# Mutating a minibinder against a bacterial OstA-like protein

The binder covers a surface built mostly from beta strands in the C-terminal part of the target, a bacterial organic solvent tolerance-like (OstA-like) N-terminal domain-containing protein. Valines and other nonpolar residues lie along these strands, with charged residues among them and in the neighboring loops.

Target sequence: MEARKKENLVIFRGDVVAQQKDYTLYSRELHVYYADGQEIKEMIATGDVRIVQSDKVATGEKAVYTKVNRAVVLTGNPQVEQDCDVVKGEKIIIYLDEDKSVVEGSGDNRVTVIMHPKDEKTKAKCR

Starting minibinder, 64 residues: MKITADIFDIIEAVLEAAGLSREELYKLIEENDADYVEITFDDNDNITLELQNDKKTITFTAKR

The predicted pose of the binder on its target:
């Protein structure tokens, strides 16, 4: 291991679980980059990333949090699911303090919405 | 295409960007006996609705 890499970087591997506010992140790996004074500057989660808030679940291959933007950028077949309804795109940006998200699409990863019948409320049927 | 939404109702925001309402889509789903509807937005302002069940797939294409 190189000493300089450990001074500002912490790597978690395995079944990663991280919490902030009412968000819980799950992934295979999490890289946490610190600024001087032990403040988190950036976090990079990879491998079957799941971000859970209440009844909403966002998934993807990679999530990048930056303190500057106070936002998580989710990529790698990203989607958000709530009550069996799904939004997919190329990139989903979740602004943690503003209760706002952005879905971007382009090329082969266009913005797509999947909706189920109004009276169909069982989550077992949509899985 | 970029669609900005309240995180609690990102579906509603995406539909609103397409000029659609949940009520219109629920009616369309019911009228066609569909298991779900898939709505796809492309870069040319085209919207594709695909309604599907075990027997059939019905596709509508419109321009925003």
């Amino acid at each position: 291991m190189e000493a300089r890499k450990k001074e500002n970087l912490v790597i978690f591997r395995g079944d990663v679980v991280a919490q902030q506010k009412d968000y819980t992140l799950y992934s295979r790996e999490l890289h946490v980059y610190y600024a001087d004074g032990q403040e988190i500057k950036e976090m990079i989660a990879t491998g079957d990333v799941r971000i859970v808030q209440s009844d909403k679940v966002a998934t993807g291959e990679k999530a990048v949090y930056t303190k500057v933007n106070r936002a998580v950028v989710l990529t790698g077949n990203p989607q958000v699911e709530q009550d069996c309804d799904v939004v997919k795109g190329e990139k989903i940006i979740i602004y943690l303090d503003e209760d706002k998200s952005v879905v971007e699409g382009s090329g082969d990863n266009r913005v797509t919405v999947i909706m189920h019948p109004k009276d169909e409320k069982t989550k077992a049927k949509c899985r | 295409m970029k669609i900005t939404a309240d995180i609690f109702d990102i579906i509603e925001a995406v539909l609103e960007a397409a000029g659609l309402s949940r009520e219109e889509l629920y009616k369309l789903i019911e009228e066609n006996d569909a298991d779900y509807v898939e709505i796809t937005f492309d870069d040319n302002d085209n919207i594709t609705l695909e309604l599907q069940n075990d027997k059939k797939t019905i596709t509508f294409t419109a321009k925003r």

All structures here are computed, and each effect reflects a prediction model's assessment of the interface rather than a measurement. Every step mutates the best design so far and is compared with it. Mutations always refer to the binder.

## Step 1: F8M

F8M, in a binder loop, is predicted to be neutral. A flexible nonpolar chain replaces the aromatic ring, but neither the starting design nor the mutant can be placed reliably on the target. The mutation is dropped.

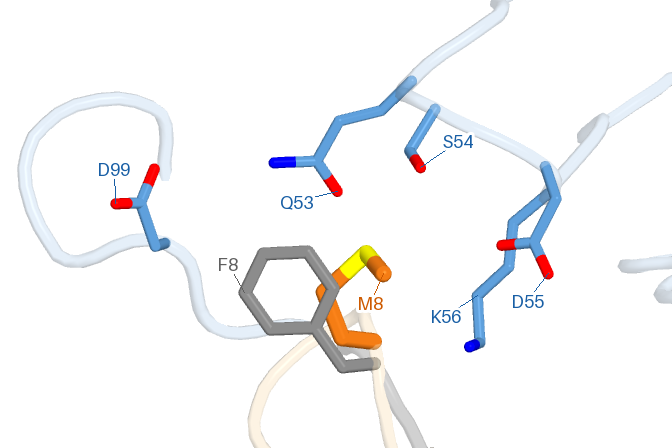
F8M, with the old side chain in gray, the new one in orange, and target Q53, S54, D55, K56 and D99 in blue. Only one of the repeated predictions is pictured each time, with dashes for its possible hydrogen bonds; the text counts only contacts that most of the models share.

## Step 2: D42N

D42N, in the binder's second strand, is also predicted to be neutral. Removing the negative charge while keeping the shape leaves the pose uncertain, and D42 stays.

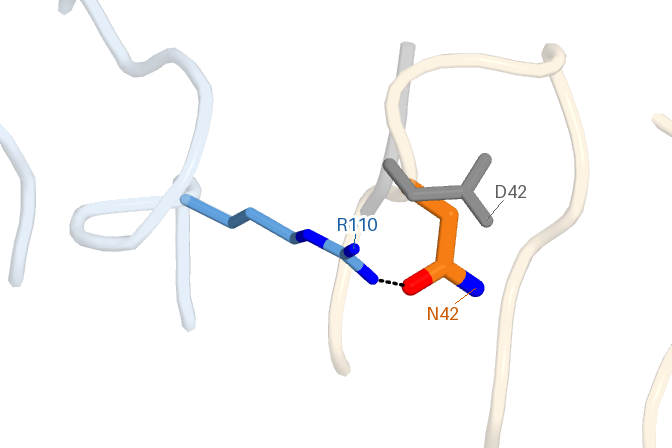
D42N, shown with target R110.

## Step 3: A34T and F41H

Together, A34T in a loop and F41H in the second strand are predicted to be deleterious, and both are discarded. Each adds polarity, but there are no dependable contacts to explain the decline, and neither can be singled out.

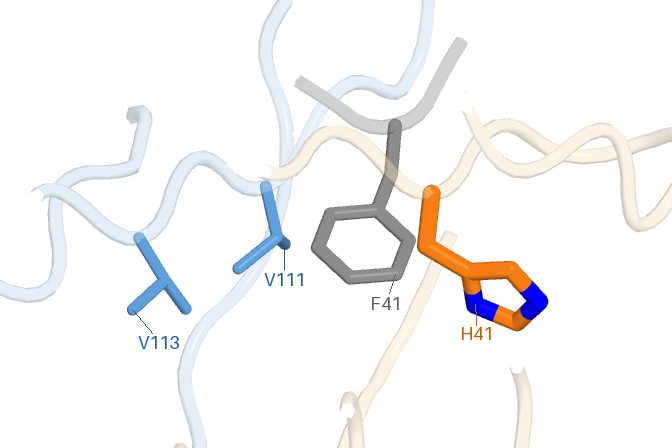
F41H, shown with target V111 and V113.

## Step 4: I3V

The prediction for I3V, in the first strand, is neutral. The side chain loses a carbon and remains branched and nonpolar. The binder's placement is still unresolved, and I3 stays.

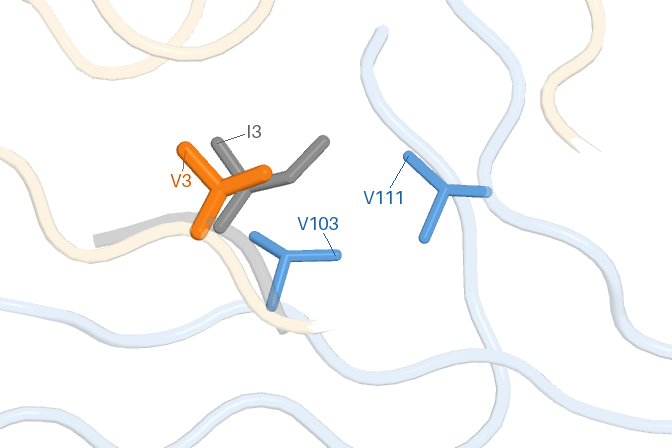
I3V, shown with target V103 and V111.

## Step 5: I39V

I39V makes the same trim in the second strand and is predicted to be neutral. No clear binding mode emerges, so it is not kept.

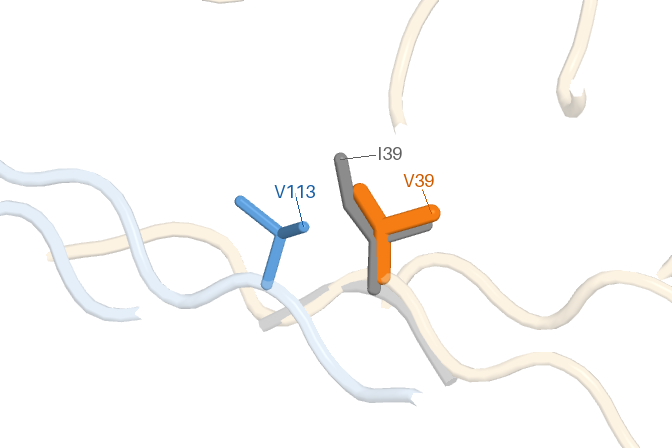
I39V, shown with target V113.

## Step 6: I11L

In the first helix, I11L has a neutral predicted effect. Leucine generally suits helices better than isoleucine, but the swap does not settle the pose and is dropped.

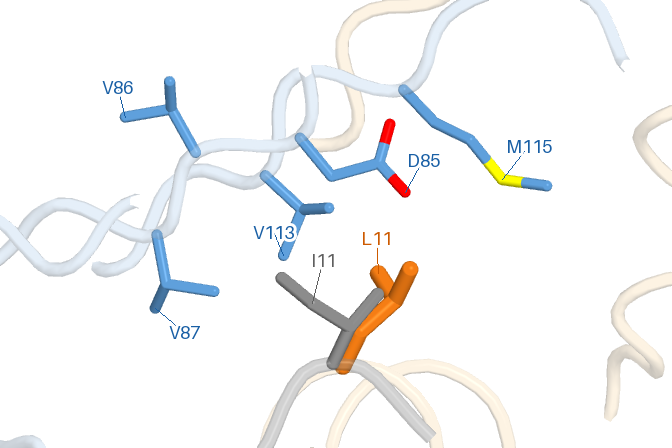
I11L, shown with target D85, V86, V87, V113 and M115.

## Step 7: A5K

A5K is predicted to be neutral, although it puts a long, charged side chain on the first strand. With the docking uncertain, this says little about whether a formed interface would tolerate lysine. A5 stays.

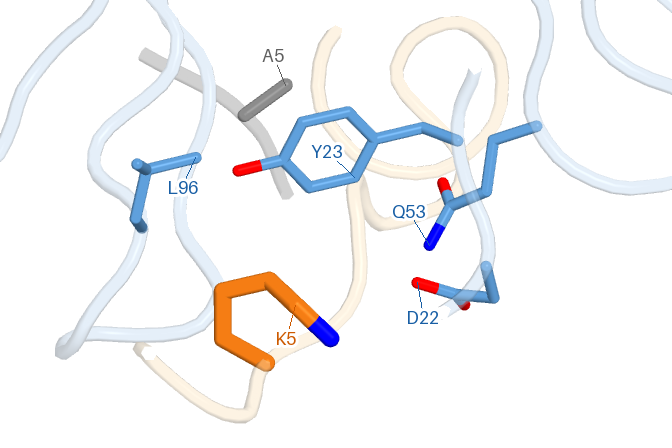
A5K, with the old binder laid onto the new pose and target D22, Y23, Q53 and L96 drawn.

## Step 8: I29L

I29L, in the second helix, comes out neutral in the prediction. Moving the side chain's branch point yields no trustworthy pose, and the starting design remains the best so far.

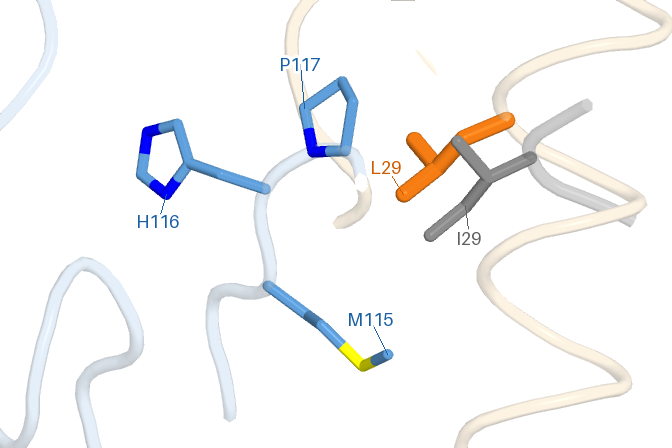
I29L, shown with target M115, H116 and P117.

## Step 9: T40Y

T40Y is predicted to be neutral and is not kept. A large aromatic ring on the second strand offers more surface for packing, yet the binder still finds no definite site.

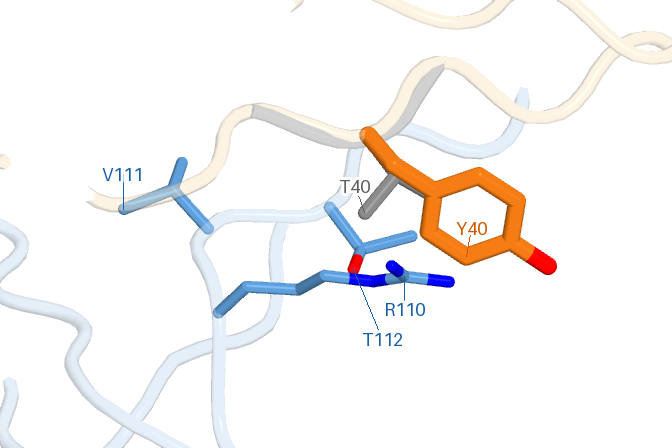
T40Y, shown with target R110, V111 and T112.

## Step 10: V37T

V37T, in the second strand, is predicted to be deleterious and is discarded. Neither pose is reliable enough to show why. Threonine resembles valine with a hydroxyl in place of a methyl, which suggests that the position prefers a nonpolar group.

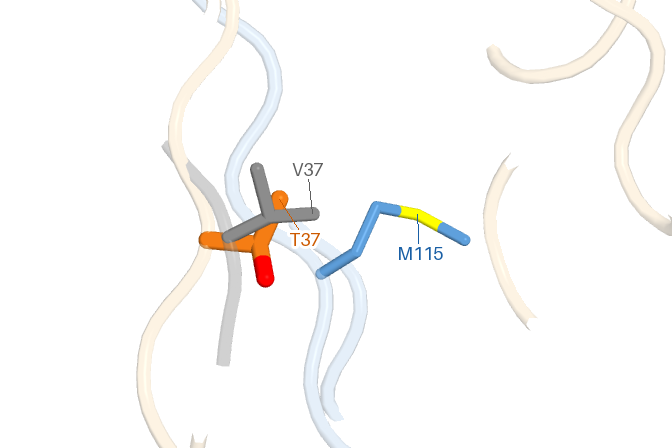
V37T, shown with target M115.

## Step 11: F8D and F41Q

The pair F8D and F41Q has a deleterious predicted effect and is dropped. Polar groups replace aromatic rings in the loop and second strand, with no reliable contacts to interpret. As in step 3, losing binder F41 accompanies a decline, but the accompanying mutation could be responsible.

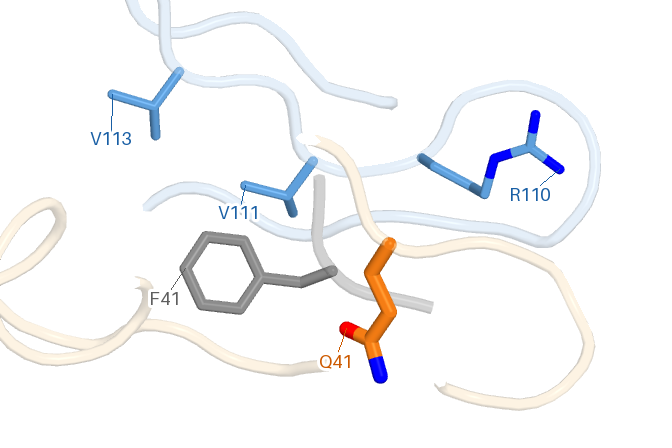
F41Q, shown with target R110, V111 and V113.

## Step 12: F8G and I29L

F8G with I29L is predicted to be beneficial, and both are carried forward. The binder now takes a well-defined position. The backbone of its loop residue G8 hydrogen bonds to target Q82, while L29 in its second helix rests against target H116 and P117.

I29L alone is neutral in step 8, so the glycine appears necessary, though it may depend on the leucine. Glycine removes bulk and permits backbone angles that phenylalanine and methionine disfavor, which may let the loop fit against the target.

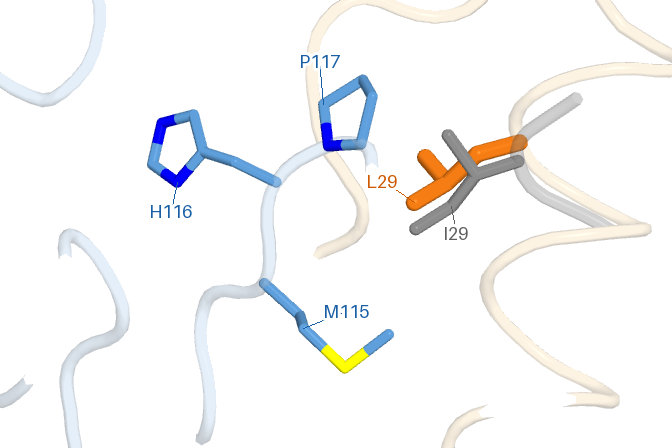
I29L, shown with target M115, H116 and P117.

## Step 13: I7N

I7N, in the same loop, is predicted to be strongly beneficial and is kept. Binder I7 lies against target K56 and D99 and shares a backbone hydrogen bond with D99. Asparagine keeps that bond and gives up the packing.

The gains appear nearby. The backbone of binder G8 now bonds to target K56 and to the backbone of target D99, and binder I10 meets target V87. A salt bridge between binder R22 and target D85 is lost. Asparagine is polar and common in turns, so it plausibly lets the loop settle against this charged patch in a way that isoleucine hinders.

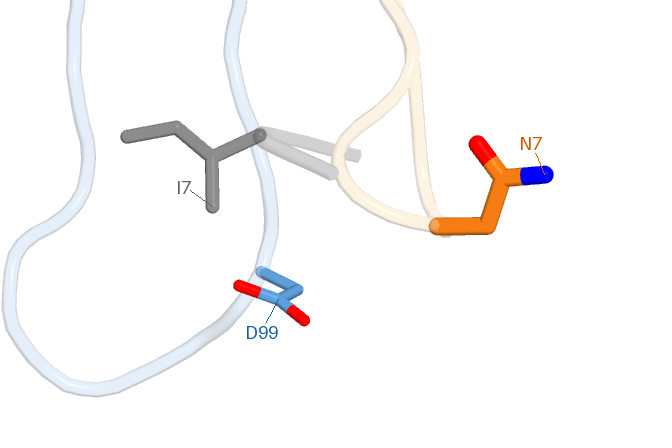
I7N, with the old binder laid onto the new pose and target D99 drawn.

## Step 14: T40S

For T40S, the predicted effect is neutral. This second-strand residue loses a methyl group and shifts its contact from target R110 to T112. Binder D43 gains a hydrogen bond to the backbone of target G107, while binder I11 loses contact with target V86. These changes may offset one another, and T40 stays.

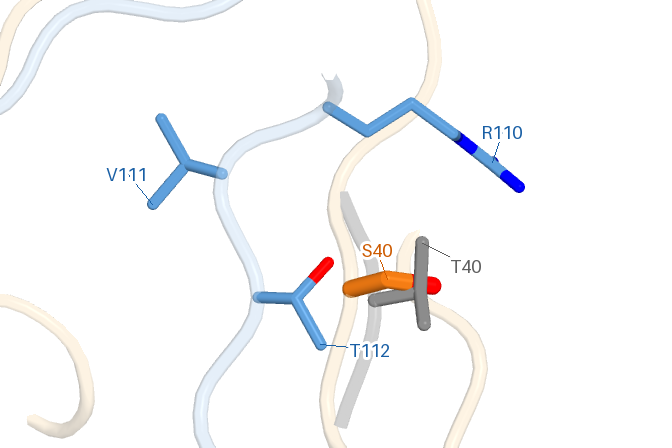
T40S, shown with target R110, V111 and T112.

## Step 15: L29Q

L29Q is predicted to be strongly deleterious and is discarded. Where leucine sits snugly against target H116 and P117, glutamine only grazes them. Binder Y26, Y36 and V37 also lose their packing against target P117, H116 and M115, respectively.

New contacts from binder I11 to target M115 and from binder D43 to the backbone of target G107 do not compensate. The likely explanation is that a nonpolar residue at 29 holds together a cluster that a polar amide loosens.

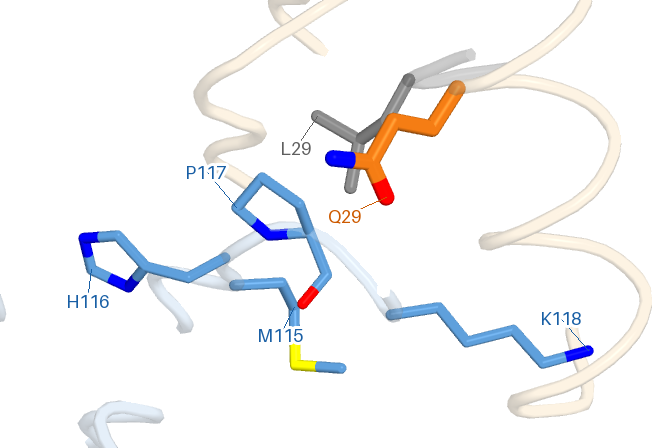
L29Q, shown with target M115, H116, P117 and K118.

## Step 16: M1H and V37F

Combining M1H and V37F is strongly deleterious in the prediction, and neither is kept. Beforehand, binder M1 pairs its backbone with target G105, and binder V37 both pairs with and packs against target M115. Afterward, the binder has no reliable placement. A phenyl ring at 37 may crowd the paired strands, but its effect cannot be separated from that of the histidine.

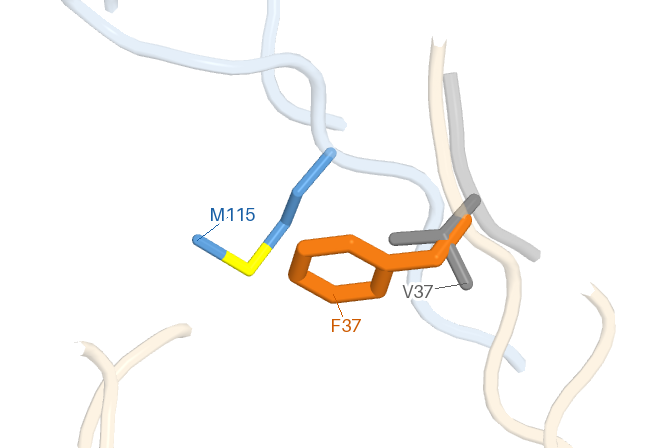
V37F, shown with target M115.

## Step 17: M1Q

M1Q, at the start of the first strand, is predicted to be neutral. Glutamine preserves the backbone bond to target G105 and adds contact with target V111. Binder D43 gains a salt bridge to target R110, while binder I11 parts from target V86. The backbone may matter more here than the choice between these flexible side chains. M1 stays.

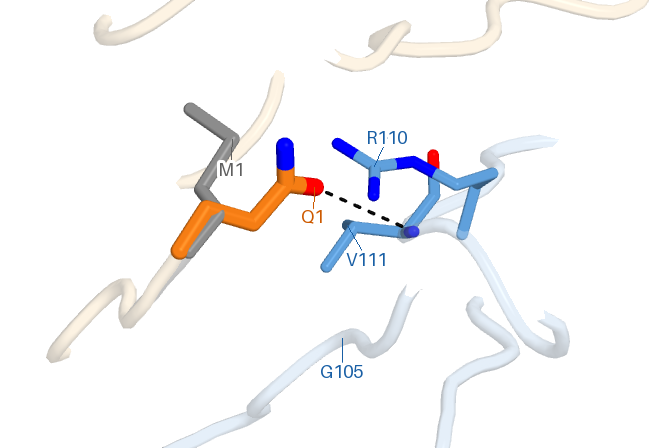
M1Q, shown with target G105, R110 and V111.

## Step 18: L25I

L25I, in the second helix, is predicted to be beneficial and is kept. Both isomers touch target M115, but the packing around that methionine changes as binder I11 gains contact and binder Y26 loses it. Binder D43 also forms a salt bridge with target R110.

Branching nearer the backbone may improve the fit around the methionine. The contacts alone do not explain the gain, since the I11 contact also appears in step 15 and the salt bridge in step 17 without a net benefit.

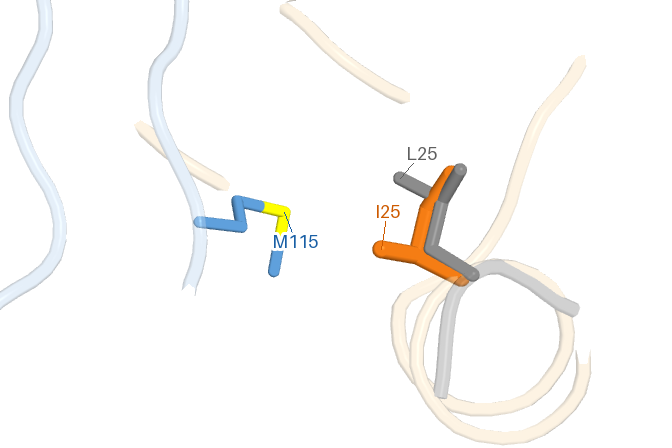
L25I, shown with target M115.

## The resulting design

The best design overall carries I7N, F8G, L25I and I29L. It is predicted to be a large improvement on the start, with a confidently modelled interface.

Final sequence: MKITADNGDIIEAVLEAAGLSREEIYKLLEENDADYVEITFDDNDNITLELQNDKKTITFTAKR

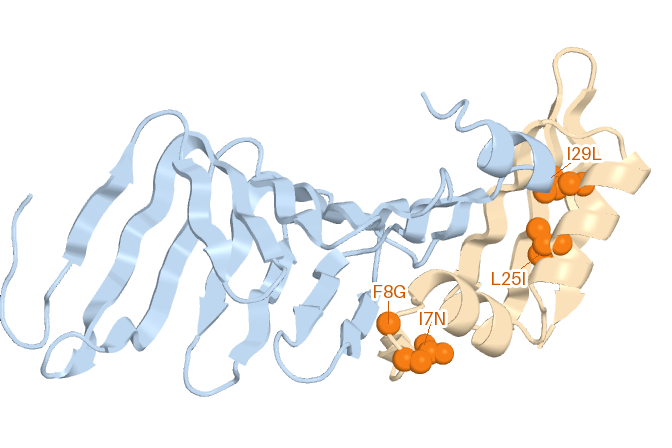
The whole final complex, with the target in pale blue, the binder in pale orange and the side chains that differ from the start as orange spheres.

## What this target wants from a binder

The predictions favor backbone pairing along two stretches of the target. Binder M1, I3 and A5 pair with target G105, V103 and S101, and binder G8 extends the pattern to target D99. Binder V37, I39 and F41 pair with target M115, V113 and V111.

Nonpolar side chains fill out the interface. Binder I10, I11 and V14 cover a valine-rich patch around target V87, while binder I11, L15, I25 and V37 surround target M115. Binder L29, flanked by Y26 and Y36, covers target H116 and P117. Binder D43 adds a salt bridge to target R110, though its own value is unclear.

The preferred side chains are turn-friendly asparagine and glycine at binder positions 7 and 8, isoleucine at 25, a nonpolar residue such as leucine at 29, and valine at 37. Positions 1 and 40 tolerate modest changes. The predictions argue against polar replacements at 29 or 37 and, less certainly because those mutations come paired with others, against a bulky ring at 37 or the loss of phenylalanine at 41.